Interviewer: An aspartate in a helix of the target sits right against the nanobody's CDR2 loop. The target is a DUF4326 domain-containing protein from Bosea, possibly just one domain of it.

Target sequence: MSAPIRLQLSRRKGFDLQAVSQATNGLDAINVARPSILGNPFIVGTHGTRAECVRLFLAICDGLVPLTLGDGVFEAARAYPYVVEAQTRRLKGKNLACWCTRPKPGEADLCHAAVLLGWVNNDDVETRRAALLPICEAVR

Starting nanobody: DVQLQESGGGLVQAGGSLRLSCAASGSTISRYIAGWWRQAPGKEREFVARIGRLGSTYLADSVKGRFTISIDSAENTLALQMNRLKPEDTAVYYCFAELGNGYWGQGTQVTVSS

Computed backbone of the complex, before any changes:
């Protein structure tokens, strides 16, 4: 039984996400990059650095931190916990794919897909917090 | 989808402590943004404390440093530890949980005597 992992999408001609996913660890994959409803609503360059955008993504998944951003991003961020919850069953046990470059060994994966991976595969708050700890520390 | 039942209320002297519990059934409490509100006689219901889905907490200024909110995952319960209680803390305390829809318990009375 392989653990779900984060995959990187490619624009190479002939790239087949499901074929790559199956060859990697035998699991199906789901693309969670924008424009998917599961995409990170915080855009690198527009809303901050990659670390800042992932920190903001963690905050909307937590649901407690009020976000006061201009141009209406605040409203999208308020809805996102409900979107993630509605999708949890579909995402659990699947590889999750995004465009982000994979991290170097020893580095946290600063990608919303890595946040979703730790979130949907850990139902208990303590195991979820533990799974996300490397990312949470890296984006402090 | 989730049913909430408070317990642990009662009469306590000023300066004392009390621990409220909120048992959740039908769903796992940590999936929700959960918390406590209270209502004193003749007053509007007021916010006391919230805990997010990653365990971050936020408490009302009037109770910071005295109250602590937590989740016990093994028991599927939300707790409110209330220390250094004051007569002004006298109220019915309500557990709530929210994710889209909101769900409330029936309330538990806390009475703090001088």
């Amino acid at each position: 039984m392989s653990a779900p992992i984060r995959l990187q999408l490619s624009r190479r001609k002939g790239f087949d996400l499901q074929a790559v996913s199956q060859a990697t660890n035998g699991l199906d994959a789901i693309n969670v990059a924008r424009p998917s409803i599961l995409g990170n609503p915080f855009i690198v360059g527009t809303h901050g650095t990659r670390a800042e955008c992932v920190r903001l993504f963690l905050a909307i998944c937590d649901g407690l931190v009020p976000l006061t951003l201009g141009d209406g991003v605040f409203e999208a961020a308020r809805a996102y916990p409900y979107v993630v919850e509605a999708q949890t069953r579909r995402l659990k046990g699947k590889n999750l794919a995004c465009w982000c470059t994979r991290p170097k060994p020893g580095e946290a994966d600063l990608c919303h897909a890595a946040v979703l991976l730790g979130w949907v595969n850990n139902d208990d708050v303590e195991t979820r917090r533990a799974a996300l700890l490397p990312i949470c520390e890296a984006v402090r | 989808d989730v049913q909430l039942q408070e317990s642990g209320g009662g009469l306590v002297q000023a300066g004392g402590s009390l621990r409220l519990s909120c048992a959740a059934s039908g769903s796992t409490i940590s999936r929700y943004i959960a918390g406590w509100w209270r209502q004193a006689p003749g007053k509007e219901r007021e916010f006391v404390a919230r805990i997010g889905r990653l365990g971050s907490t936020y408490l009302a200024d009037s109770v910071k440093g005295r109250f602590t909110i937590s989740i016990d995952s093994a028991e599927n319960t939300l707790a409110l530890q209330m220390n250094r209680l004051k007569p002004e803390d006298t109220a019915v305390y309500y557990c709530f949980a929210e994710l889209g829809n909101g769900y409330w318990g029936q309330g538990t009375q806390v009475t703090v005597s001088s």

How should we read the changes?

Designer: Every structure and outcome here is a computational prediction, not a measurement. Numbering runs sequentially along each chain, with no antibody scheme. That aspartate is the target's D62, and changes are always in the binder.

Interviewer: The first mutant combines R31Y, G52H, S56H and L99W. What do the old residues touch?

Designer: R31 forms a salt bridge with the target's E85, G52 grazes D62 and L64, S56 hydrogen-bonds to D62, and L99 rests on P81, Y82 and E85. The mutant scores below the start and has no reliable pose. The added rings may crowd the interface, but none can be blamed individually.

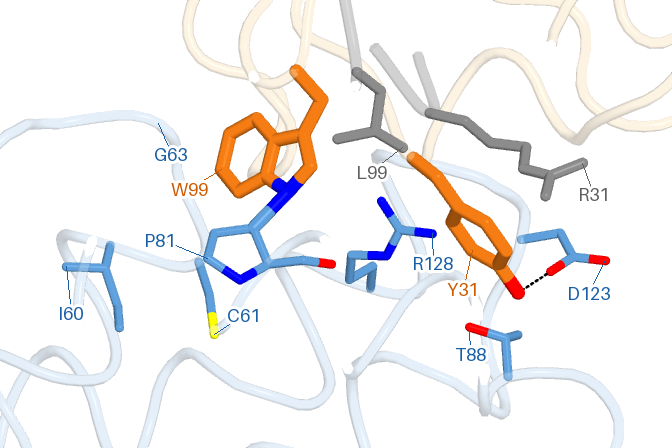
L99W and R31Y near target residues including P81 and T88, with old side chains gray, new ones orange and the target's residues blue. Only one of the repeated predictions is pictured each time, with dashes for its possible hydrogen bonds; the discussion ignores those that don't recur across predictions.

Interviewer: What about Y58D, in CDR2, where the tyrosine has no steady contact?

Designer: It is expected to help, and becomes the running best. The aspartate only brushes the target's L64, so the contacts don't explain the gain.

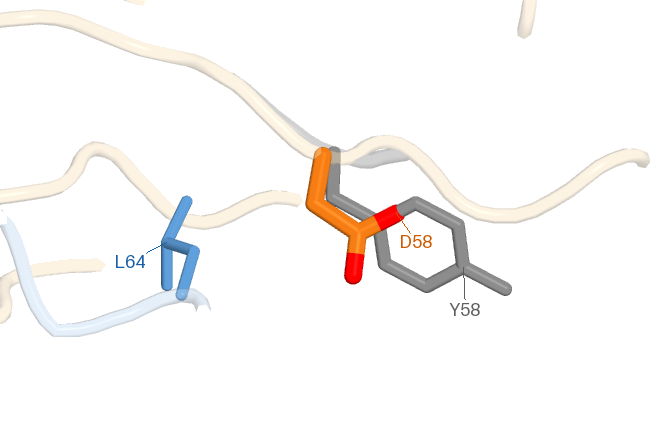
Y58D beside the target's L64.

Interviewer: Now L54F. The leucine lies against the target's D62, W119, R128 and L132, with backbone hydrogen bonds to D62 and R129.

Designer: The modelled interaction gets stronger, and F54 is carried forward. The ring keeps that packing and the bond to D62, and also reaches the target's L58, C61 and V115. It probably fills this largely hydrophobic pocket more completely. Elsewhere, the binder's R50 and S73 gain hydrogen bonds, while R53 loses its salt bridge to E85.

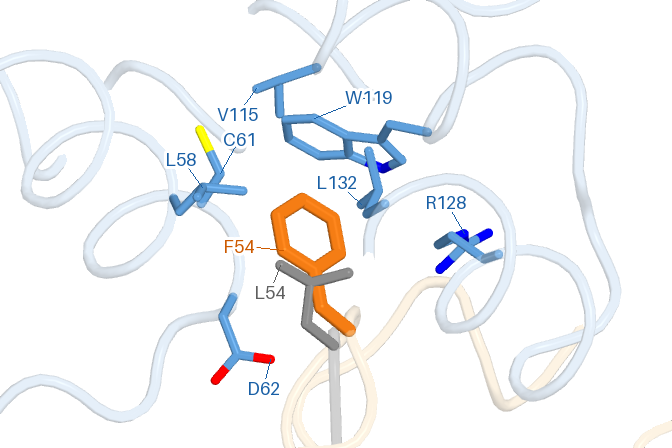
L54F among the target's L58, C61, D62, V115, W119, R128 and L132.

Interviewer: And S30R, in CDR1? The serine hydrogen-bonds to the backbone of the target's D123 and, through its own backbone, to R128.

Designer: It scores far below the running best. The arginine gains a salt bridge with D123 but sits close to the positive R128. Repulsion or sheer size may outweigh the new pairing.

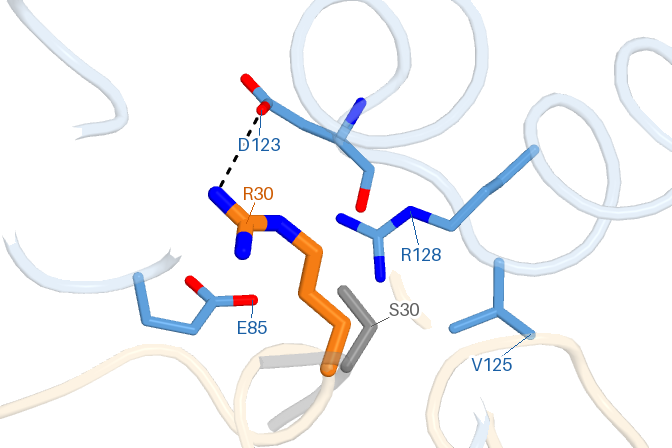
S30R with the target's E85, D123, V125 and R128.

Interviewer: Take R31Y, G52H, F54K and S56T together. R31 meets the target's E85, G52 skims D62 and L64, F54 fills the pocket, and S56 bonds to D62.

Designer: The set is computed to be strongly unfavorable, with no dependable placement. Burying lysine in a hydrophobic pocket is a plausible cost, though the other changes may contribute.

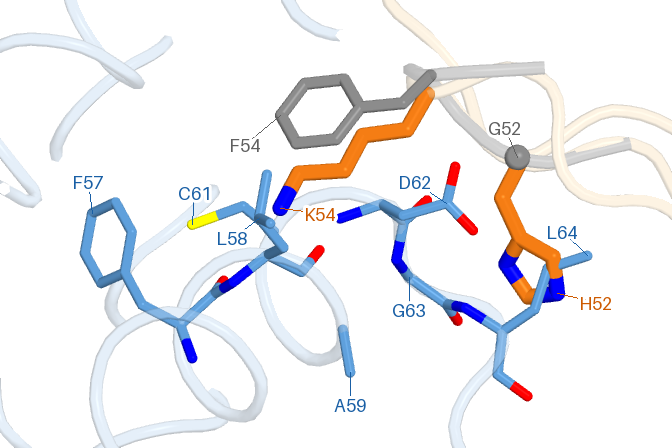
F54K and G52H, laid onto the earlier design's pose, near the target's L58, C61, D62 and L64.

Interviewer: How does S30D fare, replacing the serine that bonds to the target's D123 and R128?

Designer: It is expected to hurt badly, and no convincing complex emerges. With both charges faring poorly, I infer that a small neutral residue suits this spot between acidic and basic target residues.

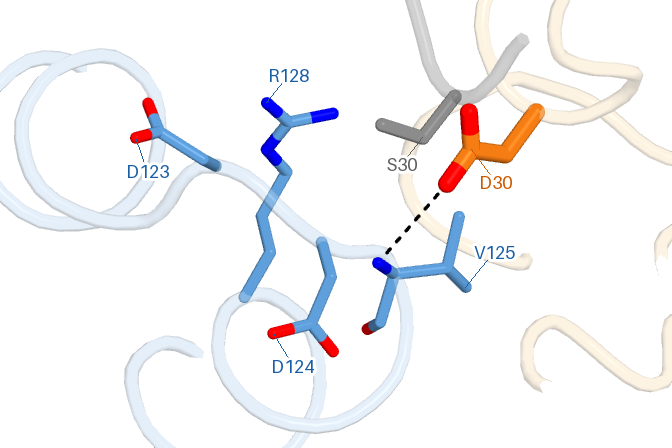
S30D with the target's D123, D124, V125 and R128.

Interviewer: Consider R53L. The arginine lies on the target's D62 and W119, bonds to C61's backbone, and uses its own backbone to bond to D62 and R128.

Designer: It scores about level, so the running best stays. Leucine loses the C61 bond but keeps the backbone bonds and still touches W119. That suggests the main chain matters more here than the charge.

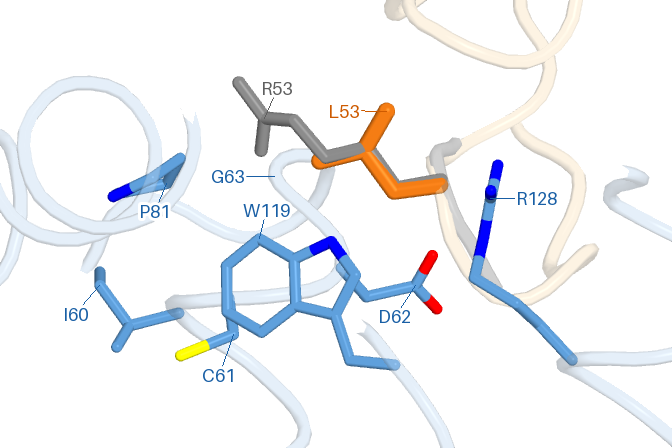
R53L near the target's C61, D62, W119 and R128.

Interviewer: Suppose R53L comes with F54L, S56D and N101D. R53 and S56 bond to the target's D62, F54 occupies the pocket, and N101 has no steady partner.

Designer: The modelled interaction gets weaker. L54 misses the target's V115 and R128, and D56 pairs with R129 but puts negative charge beside D62. Either could be costly. D101 finds no steady partner.

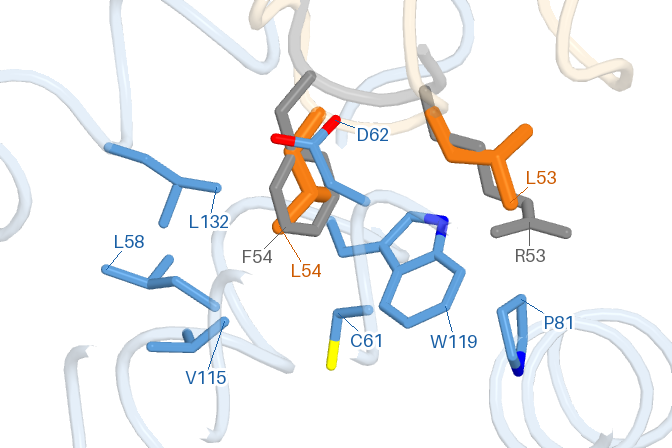
F54L and R53L near the target's L58, D62, V115, W119 and L132.

Interviewer: And R53L with S56G, L99F and G100R? R53 and S56 bond to the target's D62, while in CDR3, L99 touches Y82 and E85, and G100 grazes Y82.

Designer: This is computed to be favorable, and all four changes enter the running best. L53 and G56 bond to D62 through their backbones. F99 adds the target's P81, and R100 lies against Y82. Fuller coverage of that helix may explain the gain, but no single change can take the credit.

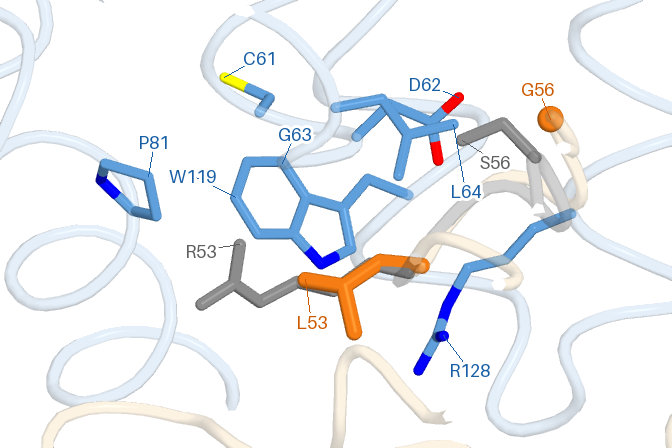
R53L and S56G near the target's C61, D62, L64 and R128.

Interviewer: What follows from I33K, F54L, D58N and F99K? I33 rests on the target's G63, F54 is in the pocket, D58 brushes L64, and F99 covers P81, Y82 and E85.

Designer: The modelled interaction gets much weaker. K33 and N58 keep the old contacts, but L54 loses the target's L58, V115 and R128, and K99 makes only a backbone bond to Y82. Losing both aromatic surfaces is a likely reason.

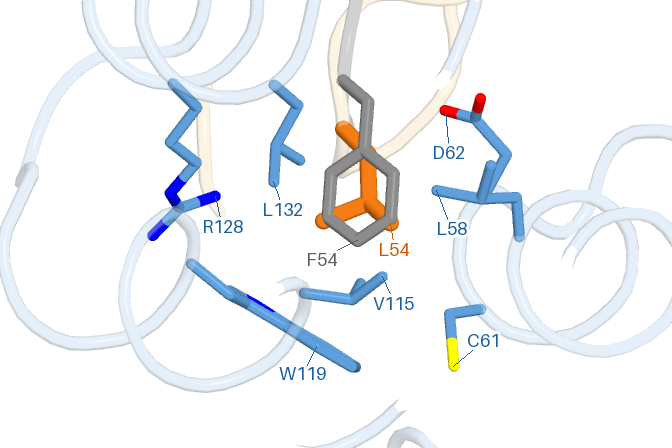
F54L with target residues including L58, V115, W119 and R128.

Interviewer: Then T28S, F54L, F99L and R100G? T28 has no steady contact, F54 sits in the pocket, F99 spans the target's P81, Y82 and E85, and R100 touches Y82.

Designer: This mutant scores below the running best. S28 stays out of the interface, L54 again covers less of the pocket, L99 loses P81, and G100 hardly reaches Y82. Reduced packing probably accounts for it.

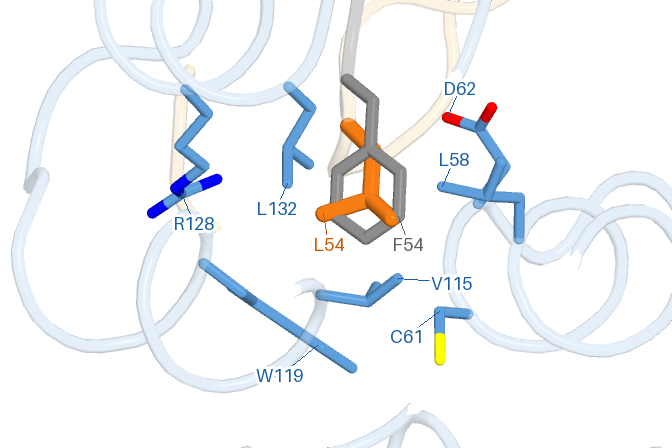
F54L with target residues including C61, D62, W119 and L132.

Interviewer: What about L53R with F54L, F99L and R100G? L53's backbone bonds to the target's D62 and R128, F54 holds the pocket, and F99 and R100 meet at Y82.

Designer: Together they are expected to hurt a great deal. R53 regains its salt bridge to the target's E85, and L99 and G100 still meet Y82. But L54 loses L58, C61 and V115, and the binder's S30 loses its contacts. The salt bridge apparently cannot make up for that.

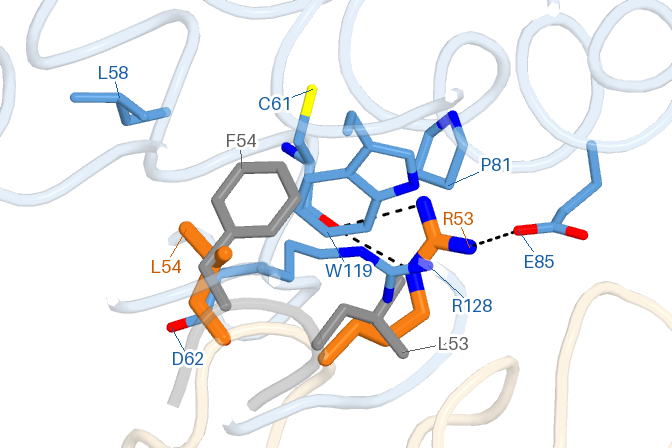
F54L and L53R near the target's D62, E85, W119 and R128.

Interviewer: Now S30Y, I51P, G55R and G56T. S30 meets the target's D124, V125 and R128, I51 skims L64, G55 lightly touches D62, V125 and R129, and G56 bonds to D62.

Designer: They are computed to be highly unfavorable, leaving the pose uncertain. Tyrosine may be too large at 30, and adding proline while replacing glycines could distort CDR2. These effects can't be separated.

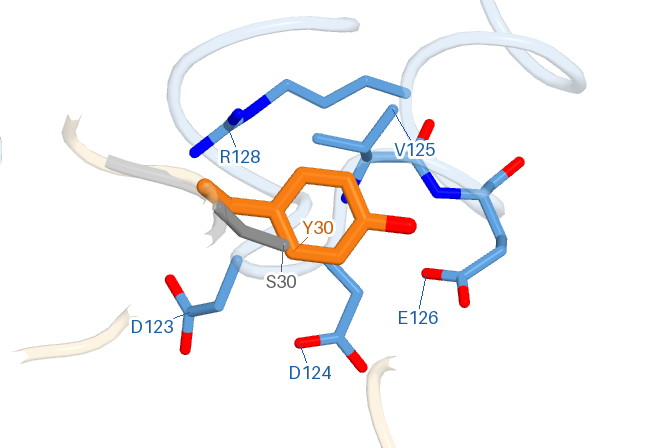
S30Y, laid onto the earlier design's pose, beside the target's D123, D124, V125, E126 and R128.

Interviewer: And L53G alone, where the leucine's backbone bonds to the target's D62 and R128?

Designer: It scores far below the running best, without a trustworthy pose. Glycine could make the same bonds, so the contacts don't explain this. Since arginine and leucine both serve, a side chain may be needed to steady the loop.

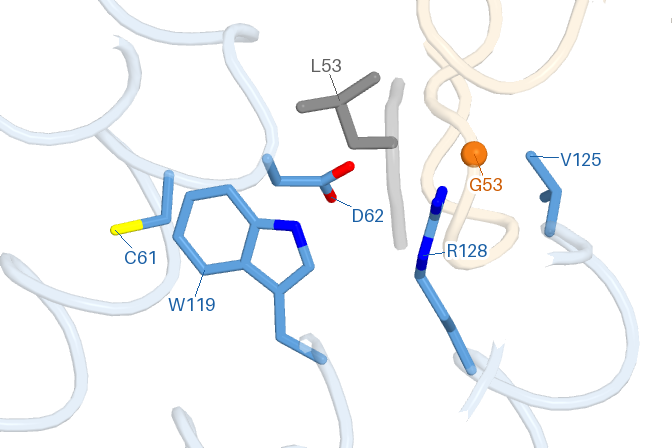
L53G, laid onto the earlier design's pose, near the target's C61, D62, W119 and R128.

Interviewer: How about R50D, F54H, G55L and R100F? R50 lies on the target's L64 and bonds to its backbone, F54 fills the pocket, G55 grazes D62, V125 and R129, and R100 touches Y82.

Designer: The modelled interaction gets far weaker, and no binding position is credible. Aspartate may be too short to replace R50, and histidine too polar for the pocket, but neither is tested alone.

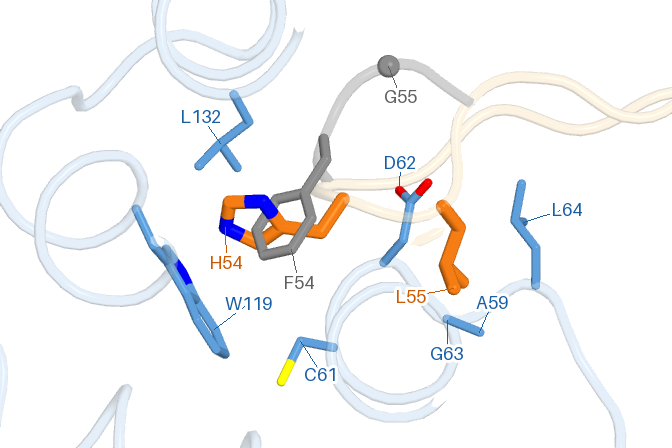
F54H and G55L, laid onto the earlier design's pose, near the target's D62, W119 and L132.

Interviewer: Which design comes out best overall?

Designer: The one carrying R53L, L54F, S56G, Y58D, L99F and G100R. It scores far above the start, with a confidently predicted interface.

Final sequence: DVQLQESGGGLVQAGGSLRLSCAASGSTISRYIAGWWRQAPGKEREFVARIGLFGGTDLADSVKGRFTISIDSAENTLALQMNRLKPEDTAVYYCFAEFRNGYWGQGTQVTVSS

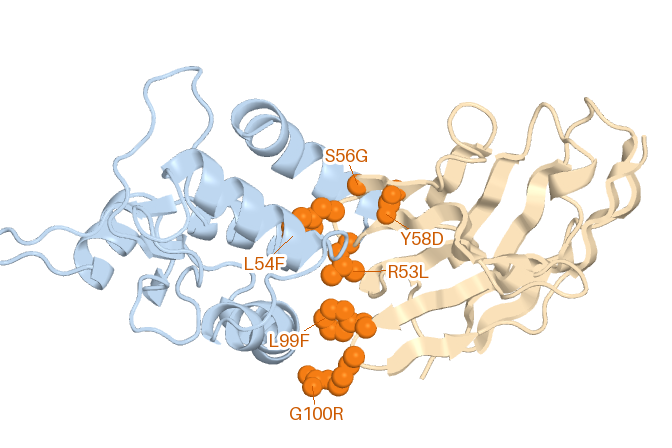
The whole final complex, with the target pale blue, the binder pale orange and side chains that differ from the start as orange spheres.

Interviewer: So what does this target want from a binder?

Designer: The predictions favor phenylalanine at binder position 54, in the pocket lined by the target's L58, C61, V115, W119 and L132. Around it, they favor a CDR2 backbone that hydrogen-bonds to D62, with leucine or arginine at 53 rather than glycine. Aspartate is preferred to tyrosine at 58, for unclear reasons, and a small neutral serine suits 30.

F99 and R100 against the target's Y82 helix, along with G56, are favored as part of a group. R31 at the target's E85, I33 at G63 and R50 at L64 remain from the start, though none is tested alone. The predictions argue against charge at 30 and, less firmly, against smaller or polar residues at 54, lysine at 99 and bulk in place of the CDR2 glycines.